Side-chain changes in a nanobody against a Streptomyces nucleotidyltransferase domain

The target was a nucleotidyltransferase domain-containing protein from Streptomyces, possibly a single domain of it. Its site combined β-strands with neighbouring helices and loops, presenting charged side chains, hydrophobic patches and exposed backbone.

Target sequence: MMDMRSLITLLRETASSEFLDSFWVVYLFGSARGGLRADSDVDLILVYGCGREEMARRFRLNACRRAWDAYGVQLDITLLNKEEEEDVGFVARERAVLILGSSESLTR

Starting nanobody (VHH), 120 residues: EVQLVESGGRLVRTGGSLRLSCAASGLTFRIYEMSWFRQAPGKEREVVADIFASGRTTWHADFVKGRFTISRDNAKNTVYLQMNSLKPEDTAVYYCARQGGSSLGGAHHWGQGTQVTVSS

In silico complex, binder last:
């Protein structure tokens, strides 16, 4: 079963290759906030910089494939650019927990 | 529970037009990327078009580019596929899907489908 450290490592490697120097941040929400479980999806939110939609789609495809291939875990990744998240407020509404981000996201 | 219900599929002639609709419930629709997929008998399901949460950014597969247009109305929790210049090879069951996991893998993230048949 995948643990939180393994999840963070997988996501960081995938996001770093897709976004390079661009802004990105990943949050965890749903039941996985209380711990990862093998019998349920892991609910994630990626917030990324506007204009990076293709990178975000590739990130989701690659992260989901890697999690399944390595751990048999299904990720459910919601993609919102910064403007969409500011408009919707989904992170706050779901009480999502920040688990990693780019260097730029960490200076905010 | 999440429900996606497609409608609007019917028999049309080559060169005709058709608009598909997908009504969504049981989710916060406006935050999700939505997609149209299609599956012809004996073939794999394939992505036709995607639309991001705000509706401002879309993607279309090359085989439909210029002919089909995905759109959404977040106030009505509905995603649309406008299909123009239809060809017999567009004959398929069309599915609406919420994106989030594997592009084809989410159980219960698909609608029941609506049949489009294009006659020569």
């Amino acid at each position: 079963m995948m643990d939180m450290r393994s999840l963070i490592t997988l996501l960081r490697e995938t996001a770093s290759s897709e976004f390079l120097d661009s802004f990105w941040v990943v949050y965890l929400f749903g039941s996985a906030r209380g711990g990862l479980r093998a019998d349920s999806d892991v609910d994630l939110i990626l917030v990324y910089g506007c204009g990076r939609e293709e990178m975000a789609r590739r990130f989701r495809l690659n992260a989901c494939r890697r999690a399944w291939d390595a751990y048999g875990v299904q990720l459910d990744i919601t993609l919102l650019n910064k403007e969409e998240e500011e408009d919707v407020g989904f992170v706050a509404r779901e009480r999502a927990v920040l688990i990693l981000g780019s260097s730029e996201s960490l200076t905010r | 529970e999440v429900q996606l219900v497609e409608s609007g599929g019917r028999l049309v002639r080559t060169g005709g037009s058709l608009r598909l609709s997908c009504a969504a419930s049981g989710l916060t629709f406006r935050i999700y990327e939505m997609s149209w997929f299609r599956q012809a008998p004996g073939k794999e399901r394939e992505v036709v078009a995607d639309i991001f949460a705000s509706g401002r950014t879309t993607w279309h597969a090359d085989f439909v580019k210029g002919r089909f247009t995905i759109s959404r109305d977040n106030a009505k929790n509905t995603v649309y596929l406008q299909m123009n210049s239809l060809k017999p090879e567009d004959t398929a069951v069309y599915y609406c899907a919420r994106q989030g996991g594997s592009s084809l893998g989410g159980a219960h993230h698909w609608g029941q489908g609506t049949q489009v048949t294009v006659s020569s």

All structures and binding outcomes here were computed, and none was measured.

In the starting model, binder E33 in CDR1 formed salt bridges with target R57 and R60, and binder D50 in CDR2 also paired with R57. Binder R56 and R98 paired with target E83 and D76, respectively. Binder I31 lay against target V88 and F90, while binder G100 in CDR3 hydrogen-bonded to target I77, backbone to backbone. Each variant was built on the best design so far.

1. T28S+T57E. Binder T28 in CDR1 had grazed target R93, and binder T57 in CDR2 had rested against target E53. Given these changes, predicted binding dropped. The variant could not be placed reliably on the target, so its contacts were unknown. A glutamate beside target E53 may have caused charge repulsion, but the effects of the two changes could not be separated. The starting design was retained.

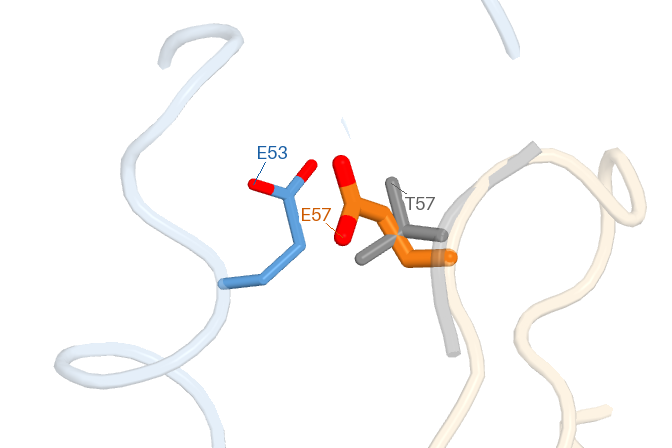
Binder T57E beside target E53, with the old side chain in gray, the new one in orange and the target residue in blue. These views use one predicted model apiece and draw its polar contacts as dashes; the text follows the consensus of the predictions, so the two can differ.

2. D50I+A53N. In CDR2, binder D50 had formed a salt bridge with target R57, and binder A53 had lightly contacted target L80 and E84. Compared with the best design so far, the pair produced looser predicted binding and was dropped. No dependable model of the complex emerged. Isoleucine could not supply the charge that paired with the arginine, and asparagine may have crowded the alanine's space; either could have been responsible.

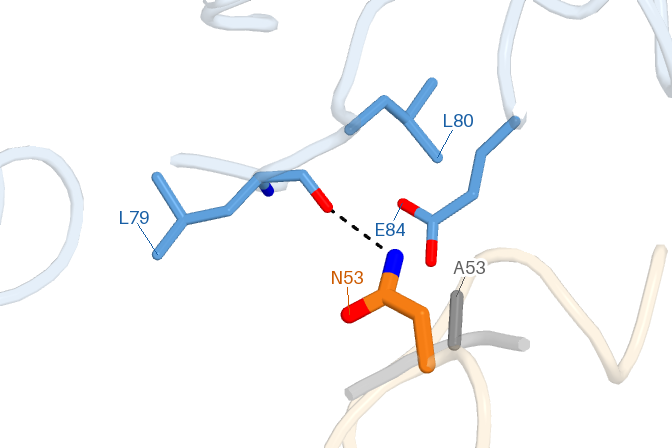
Binder A53N with target L79, L80 and E84.

3. S102A+H108M. In CDR3, binder S102 had brushed target C64, while binder H108 had made no consistent contact. In this variant, the modelled bond with the target was stronger than in the best design so far, and both changes were carried forward. A102 sat against target L61, and M108 lay along target Q74 and D76. Alanine plausibly suited the nonpolar helix surface, and flexible methionine could fit against polar residues without adding charge. This comparison alone could not divide the credit.

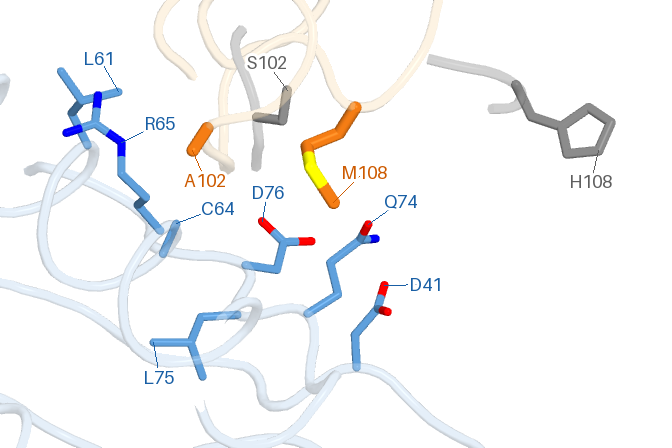
Binder S102A+H108M near target L61, C64, Q74 and D76, with the old binder superimposed on the new pose.

4. G101H. Binder G101 in CDR3 had made glancing contact with target R60, C64 and L75. With histidine there, predicted binding dropped sharply, and glycine was kept. The binder's position became uncertain. A ring probably needed more room than was available beside the backbone hydrogen bond of binder G100, or the loop may have required a conformation that glycine adopts most easily.

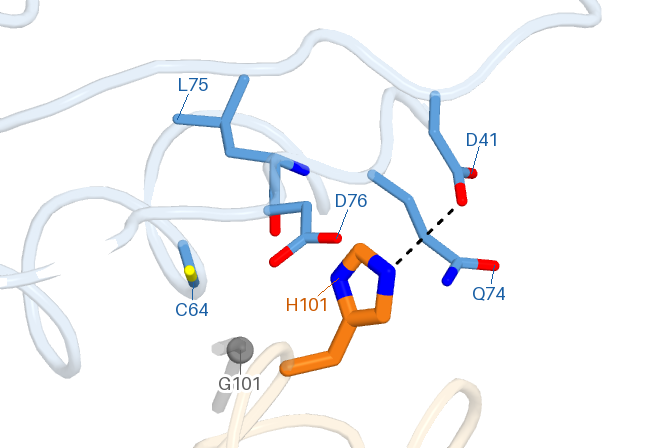
Binder G101H with target D41, C64, Q74, L75 and D76.

5. S103G. Binder S103 in CDR3 had no persistent contact with the target. Compared with the best design so far, the change produced tighter predicted binding and was adopted. G103 only skimmed target L61, which hardly explained the gain. Extra backbone freedom may have let the loop settle more comfortably against the helix.

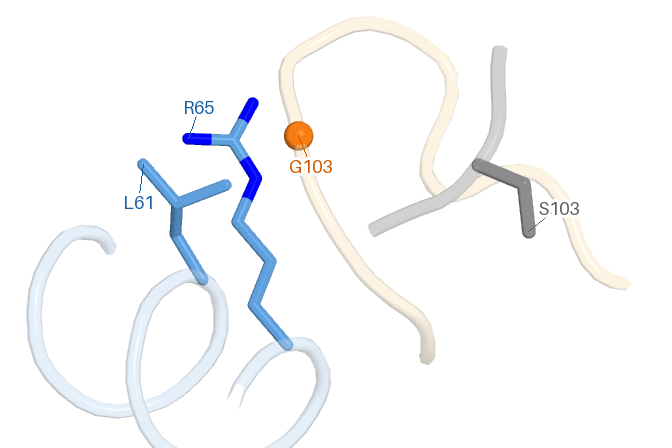
Binder S103G near target L61 and R65, with the old binder superimposed on the new pose.

6. A53R. Binder A53 had been just within reach of target L80 and E84. In the A53R variant, the computed bond with the target was far weaker than in the best design so far, and alanine stayed. No trustworthy placement was obtained. Although arginine could in principle pair with target E84, its bulk probably did not fit, a reading also consistent with the earlier variant containing A53N.

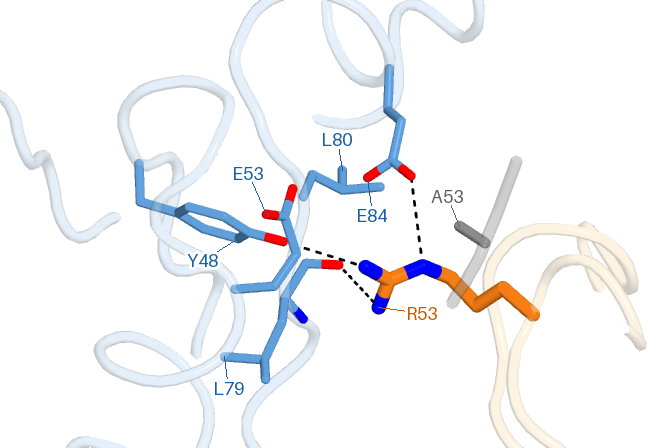
Binder A53R with target Y48, E53, L79, L80 and E84.

7. G101Q. Binder G101 had lightly touched target R60, C64 and L75. Given glutamine, predicted binding fell steeply, and the change was discarded. Q101 hydrogen-bonded to target D41 and leaned on Q74. Binder A102 and L104 gained contact with target R60 and W68, respectively, while binder I31 lost target T78. The added contacts did not account for the result. As with histidine, accommodating a side chain here probably disturbed the fit of the loop.

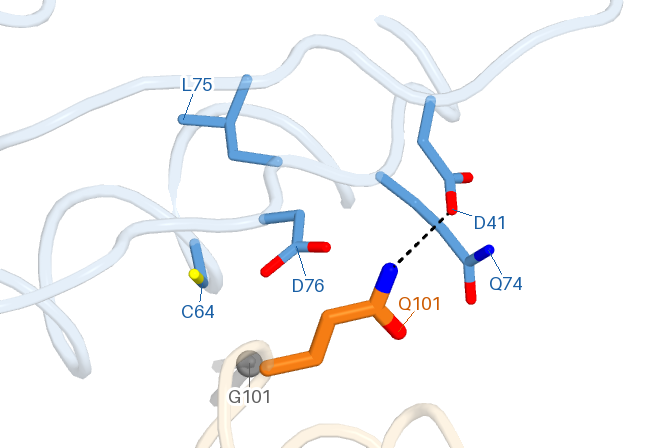
Binder G101Q with target D41, C64, Q74, L75 and D76.

8. A102M. In the best design so far, binder A102 rested against target C64. Compared with that design, methionine produced roughly equivalent predicted binding, so alanine was retained. M102 kept the contact with target C64 and also reached W68. The position apparently had room for a longer nonpolar side chain, although the cost of ordering it may have offset the extra contact.

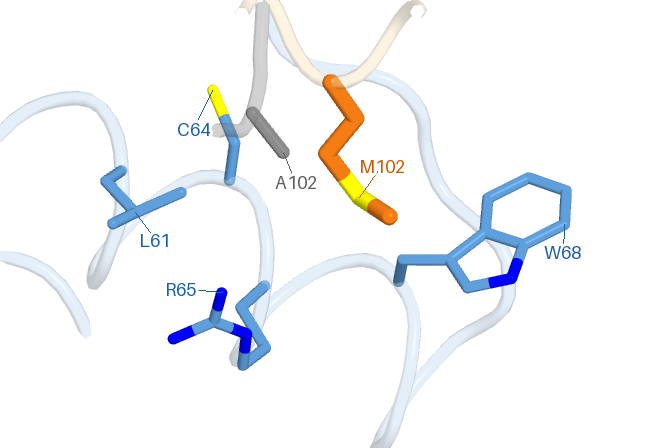
Binder A102M with target L61, C64, R65 and W68.

9. M108K. Binder M108 had lain along target Q74 and D76. In the M108K variant, the predicted bond was weaker than in the best design so far, and methionine stayed. K108 hydrogen-bonded to the backbone of target L75 and still contacted D76, but no longer lay against Q74. Binder Y32 also settled against target T78. No salt bridge with target D76 appeared, so the lysine may have been poorly compensated for shedding water.

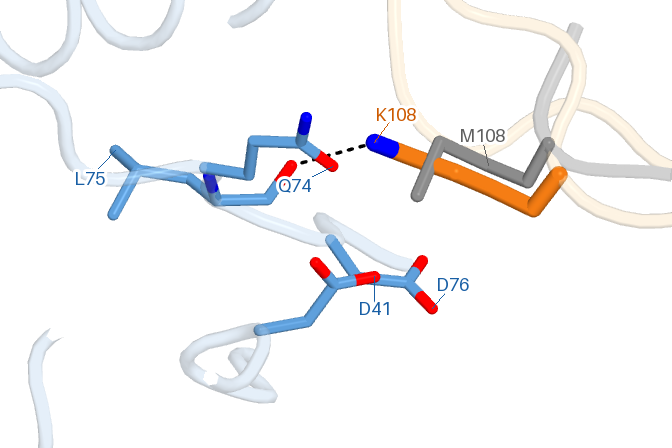
Binder M108K with target D41, Q74, L75 and D76.

10. E33A+S54P. Binder E33 had paired with target R57 and R60. Binder S54 in CDR2 had sat against target E84, hydrogen-bonding through both backbone and side chain. Given these changes, modelled binding dropped greatly, and neither was kept. The complex had no reliable arrangement. Alanine removed the negative charge, while proline removed both the hydroxyl and the backbone NH, so either change could have broken a polar anchor.

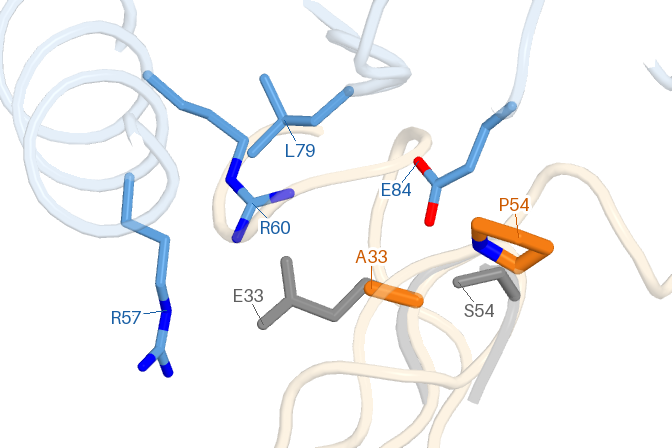
Binder E33A+S54P near target R57, R60, L79 and E84, with the variant superimposed on the earlier design's pose.

11. M108H. This change restored the starting residue where binder M108 had contacted target Q74 and D76. Compared with the best design so far, it produced looser predicted binding and was not adopted. H108 lay against target D76 but not Q74, and binder A102 gained contact with target L61. The reversal isolated a contribution from methionine, whose flexible, nonpolar chain seemed to cover this surface better than histidine or lysine.

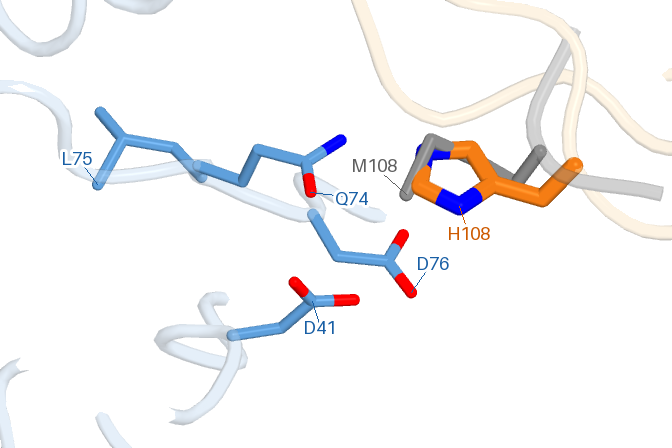
Binder M108H with target D41, Q74, L75 and D76.

12. F52I. Binder F52 in CDR2 had nestled against target E53, R57 and L79. In the F52I variant, the modelled bond was weaker than in the best design so far, and phenylalanine was kept. I52 retained only target E53. Elsewhere, binder W59 gained contact with target E53 and a hydrogen bond to E54, and binder I31 exchanged target T78 for L80. The shorter, branched side chain probably could not span the surface covered by the flat ring.

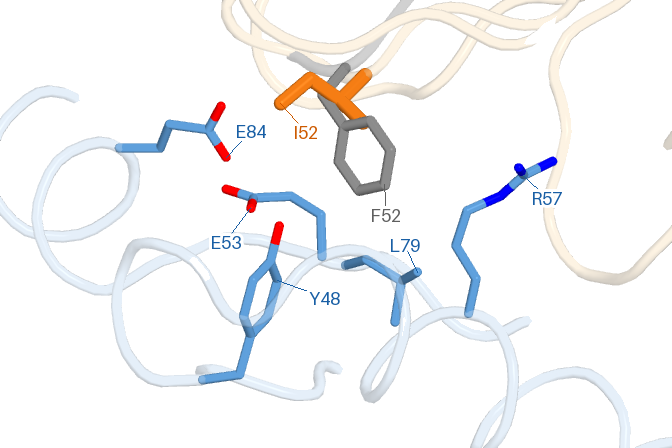
Binder F52I with target Y48, E53, R57, L79 and E84.

13. T57L+M108H. Binder T57 had contacted target E53, and binder M108 had contacted target Q74 and D76. With both replaced, predicted binding dropped steeply, and the variant was set aside. Its contacts could not be assigned with confidence. Because M108H alone had cost less, T57L probably added to the loss. Compact, polar threonine may have fitted beside target E53 better than leucine or glutamate, though neither replacement was tested alone.

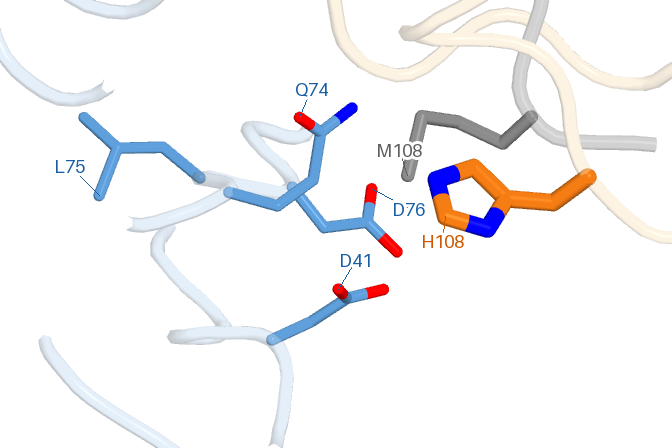
The binder's M108H change with target D41, Q74, L75 and D76.

14. F52W. The ring of binder F52 had met target E53, R57 and L79. Compared with the best design so far, tryptophan produced far looser predicted binding and was rejected. W52 still contacted target E53 and R57 but lost L79, and binder T57 lost its contact with target E53. The larger ring probably could not seat in the same way. Like isoleucine, it gave up target L79, suggesting that shape mattered more than hydrophobicity alone.

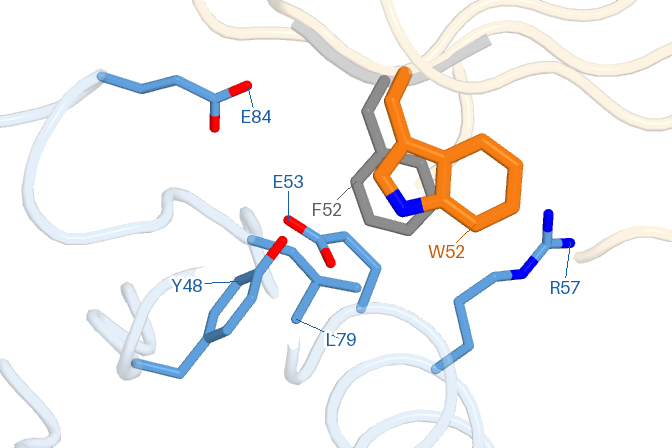
Binder F52W with target Y48, E53, R57, L79 and E84.

15. E33Y. Binder E33 had formed salt bridges with target R57 and R60. In the E33Y variant, the expected bond with the target was far weaker than in the best design so far, and glutamate stayed. The model gave no convincing placement. This single change implicated the position directly: a bulky, neutral ring apparently could not stand in for a carboxylate beside the arginines.

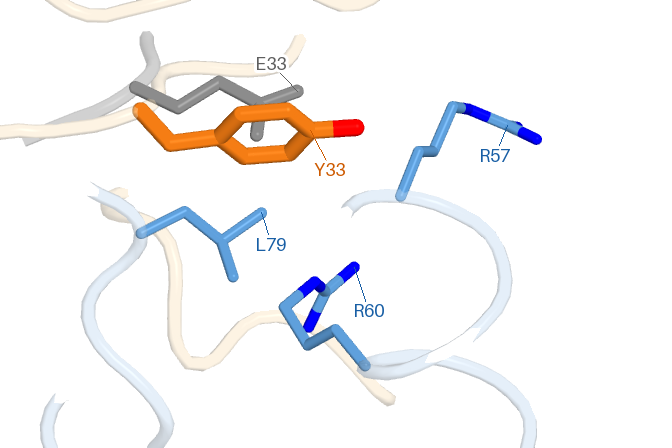
Binder E33Y with target R57, R60 and L79.

16. E33L+F52Y. Binder E33 had paired with target R57 and R60, and binder F52 had rested on target E53, R57 and L79. Given these changes, computed binding fell sharply, and both were discarded. The binding geometry was left unresolved. Loss of the negative charge was a likely cause, since every variant lacking it fared poorly, but the effect of tyrosine's added hydroxyl remained unknown.

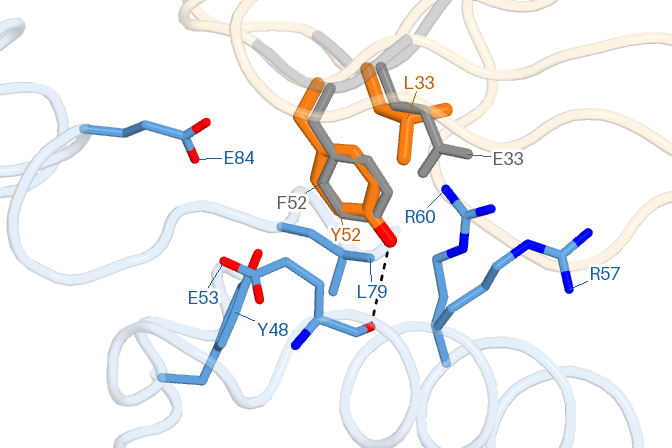
Binder E33L+F52Y with target Y48, E53, R57, R60, L79 and E84.

17. Y32H. In the best design so far, binder Y32 in CDR1 only grazed target T78. Compared with that design, histidine produced tighter predicted binding and was carried forward. H32 touched target T78 just as lightly. Binder I31 gained contact with target L80, while binder T28 lost a hydrogen bond to target R93. The histidine's own contacts did not explain the gain; its smaller ring may have let neighbouring I31 settle more fully.

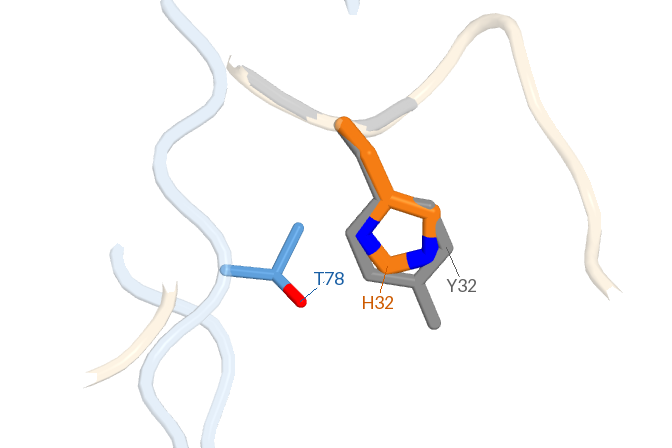
Binder Y32H with target T78.

The best design overall carried Y32H+S102A+S103G+H108M. Its predicted binding was far stronger than that of the starting nanobody, and its interface was modelled with moderate confidence.

Final sequence: EVQLVESGGRLVRTGGSLRLSCAASGLTFRIHEMSWFRQAPGKEREVVADIFASGRTTWHADFVKGRFTISRDNAKNTVYLQMNSLKPEDTAVYYCARQGGAGLGGAMHWGQGTQVTVSS

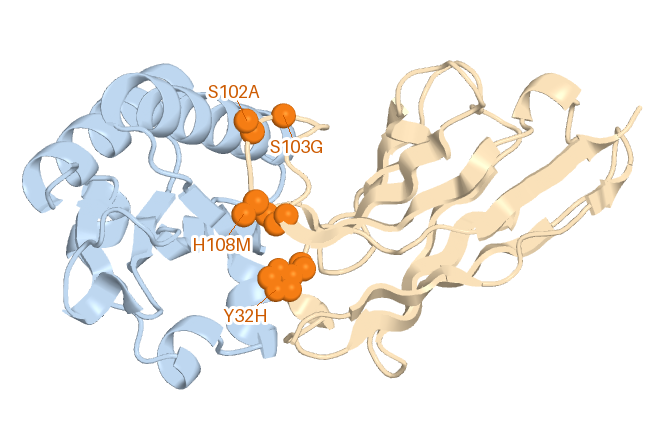
The whole final complex, with the target in pale blue, the binder in pale orange and the side chains that differ from the start as orange spheres.

For this target, the predictions favored matched charges, with the clearest support for binder E33 facing target R57 and R60. The final model also retained binder D50, R56 and R98 opposite target R57, E83 and D76, respectively, along with hydrogen bonds from binder S54 to target E84 and from binder G100 to the backbone of target I77. Binder I31 covered target T78, L80, V88 and F90. Apart from E33, none of these binder residues was changed alone, so their roles rested mainly on the modelled contacts.

Around those anchors, the predictions favored a binder with phenylalanine at 52, flexible and uncharged methionine at 108, histidine over tyrosine at 32, small alanine at 53, glycine at 101 and 103, and probably threonine at 57. Position 102 accepted alanine or methionine about equally. They disfavored removing the acid at 33, adding bulk at 53 or 101, putting a branched chain or larger ring at 52, and placing lysine or histidine at 108, even when a replacement brought a new hydrogen bond.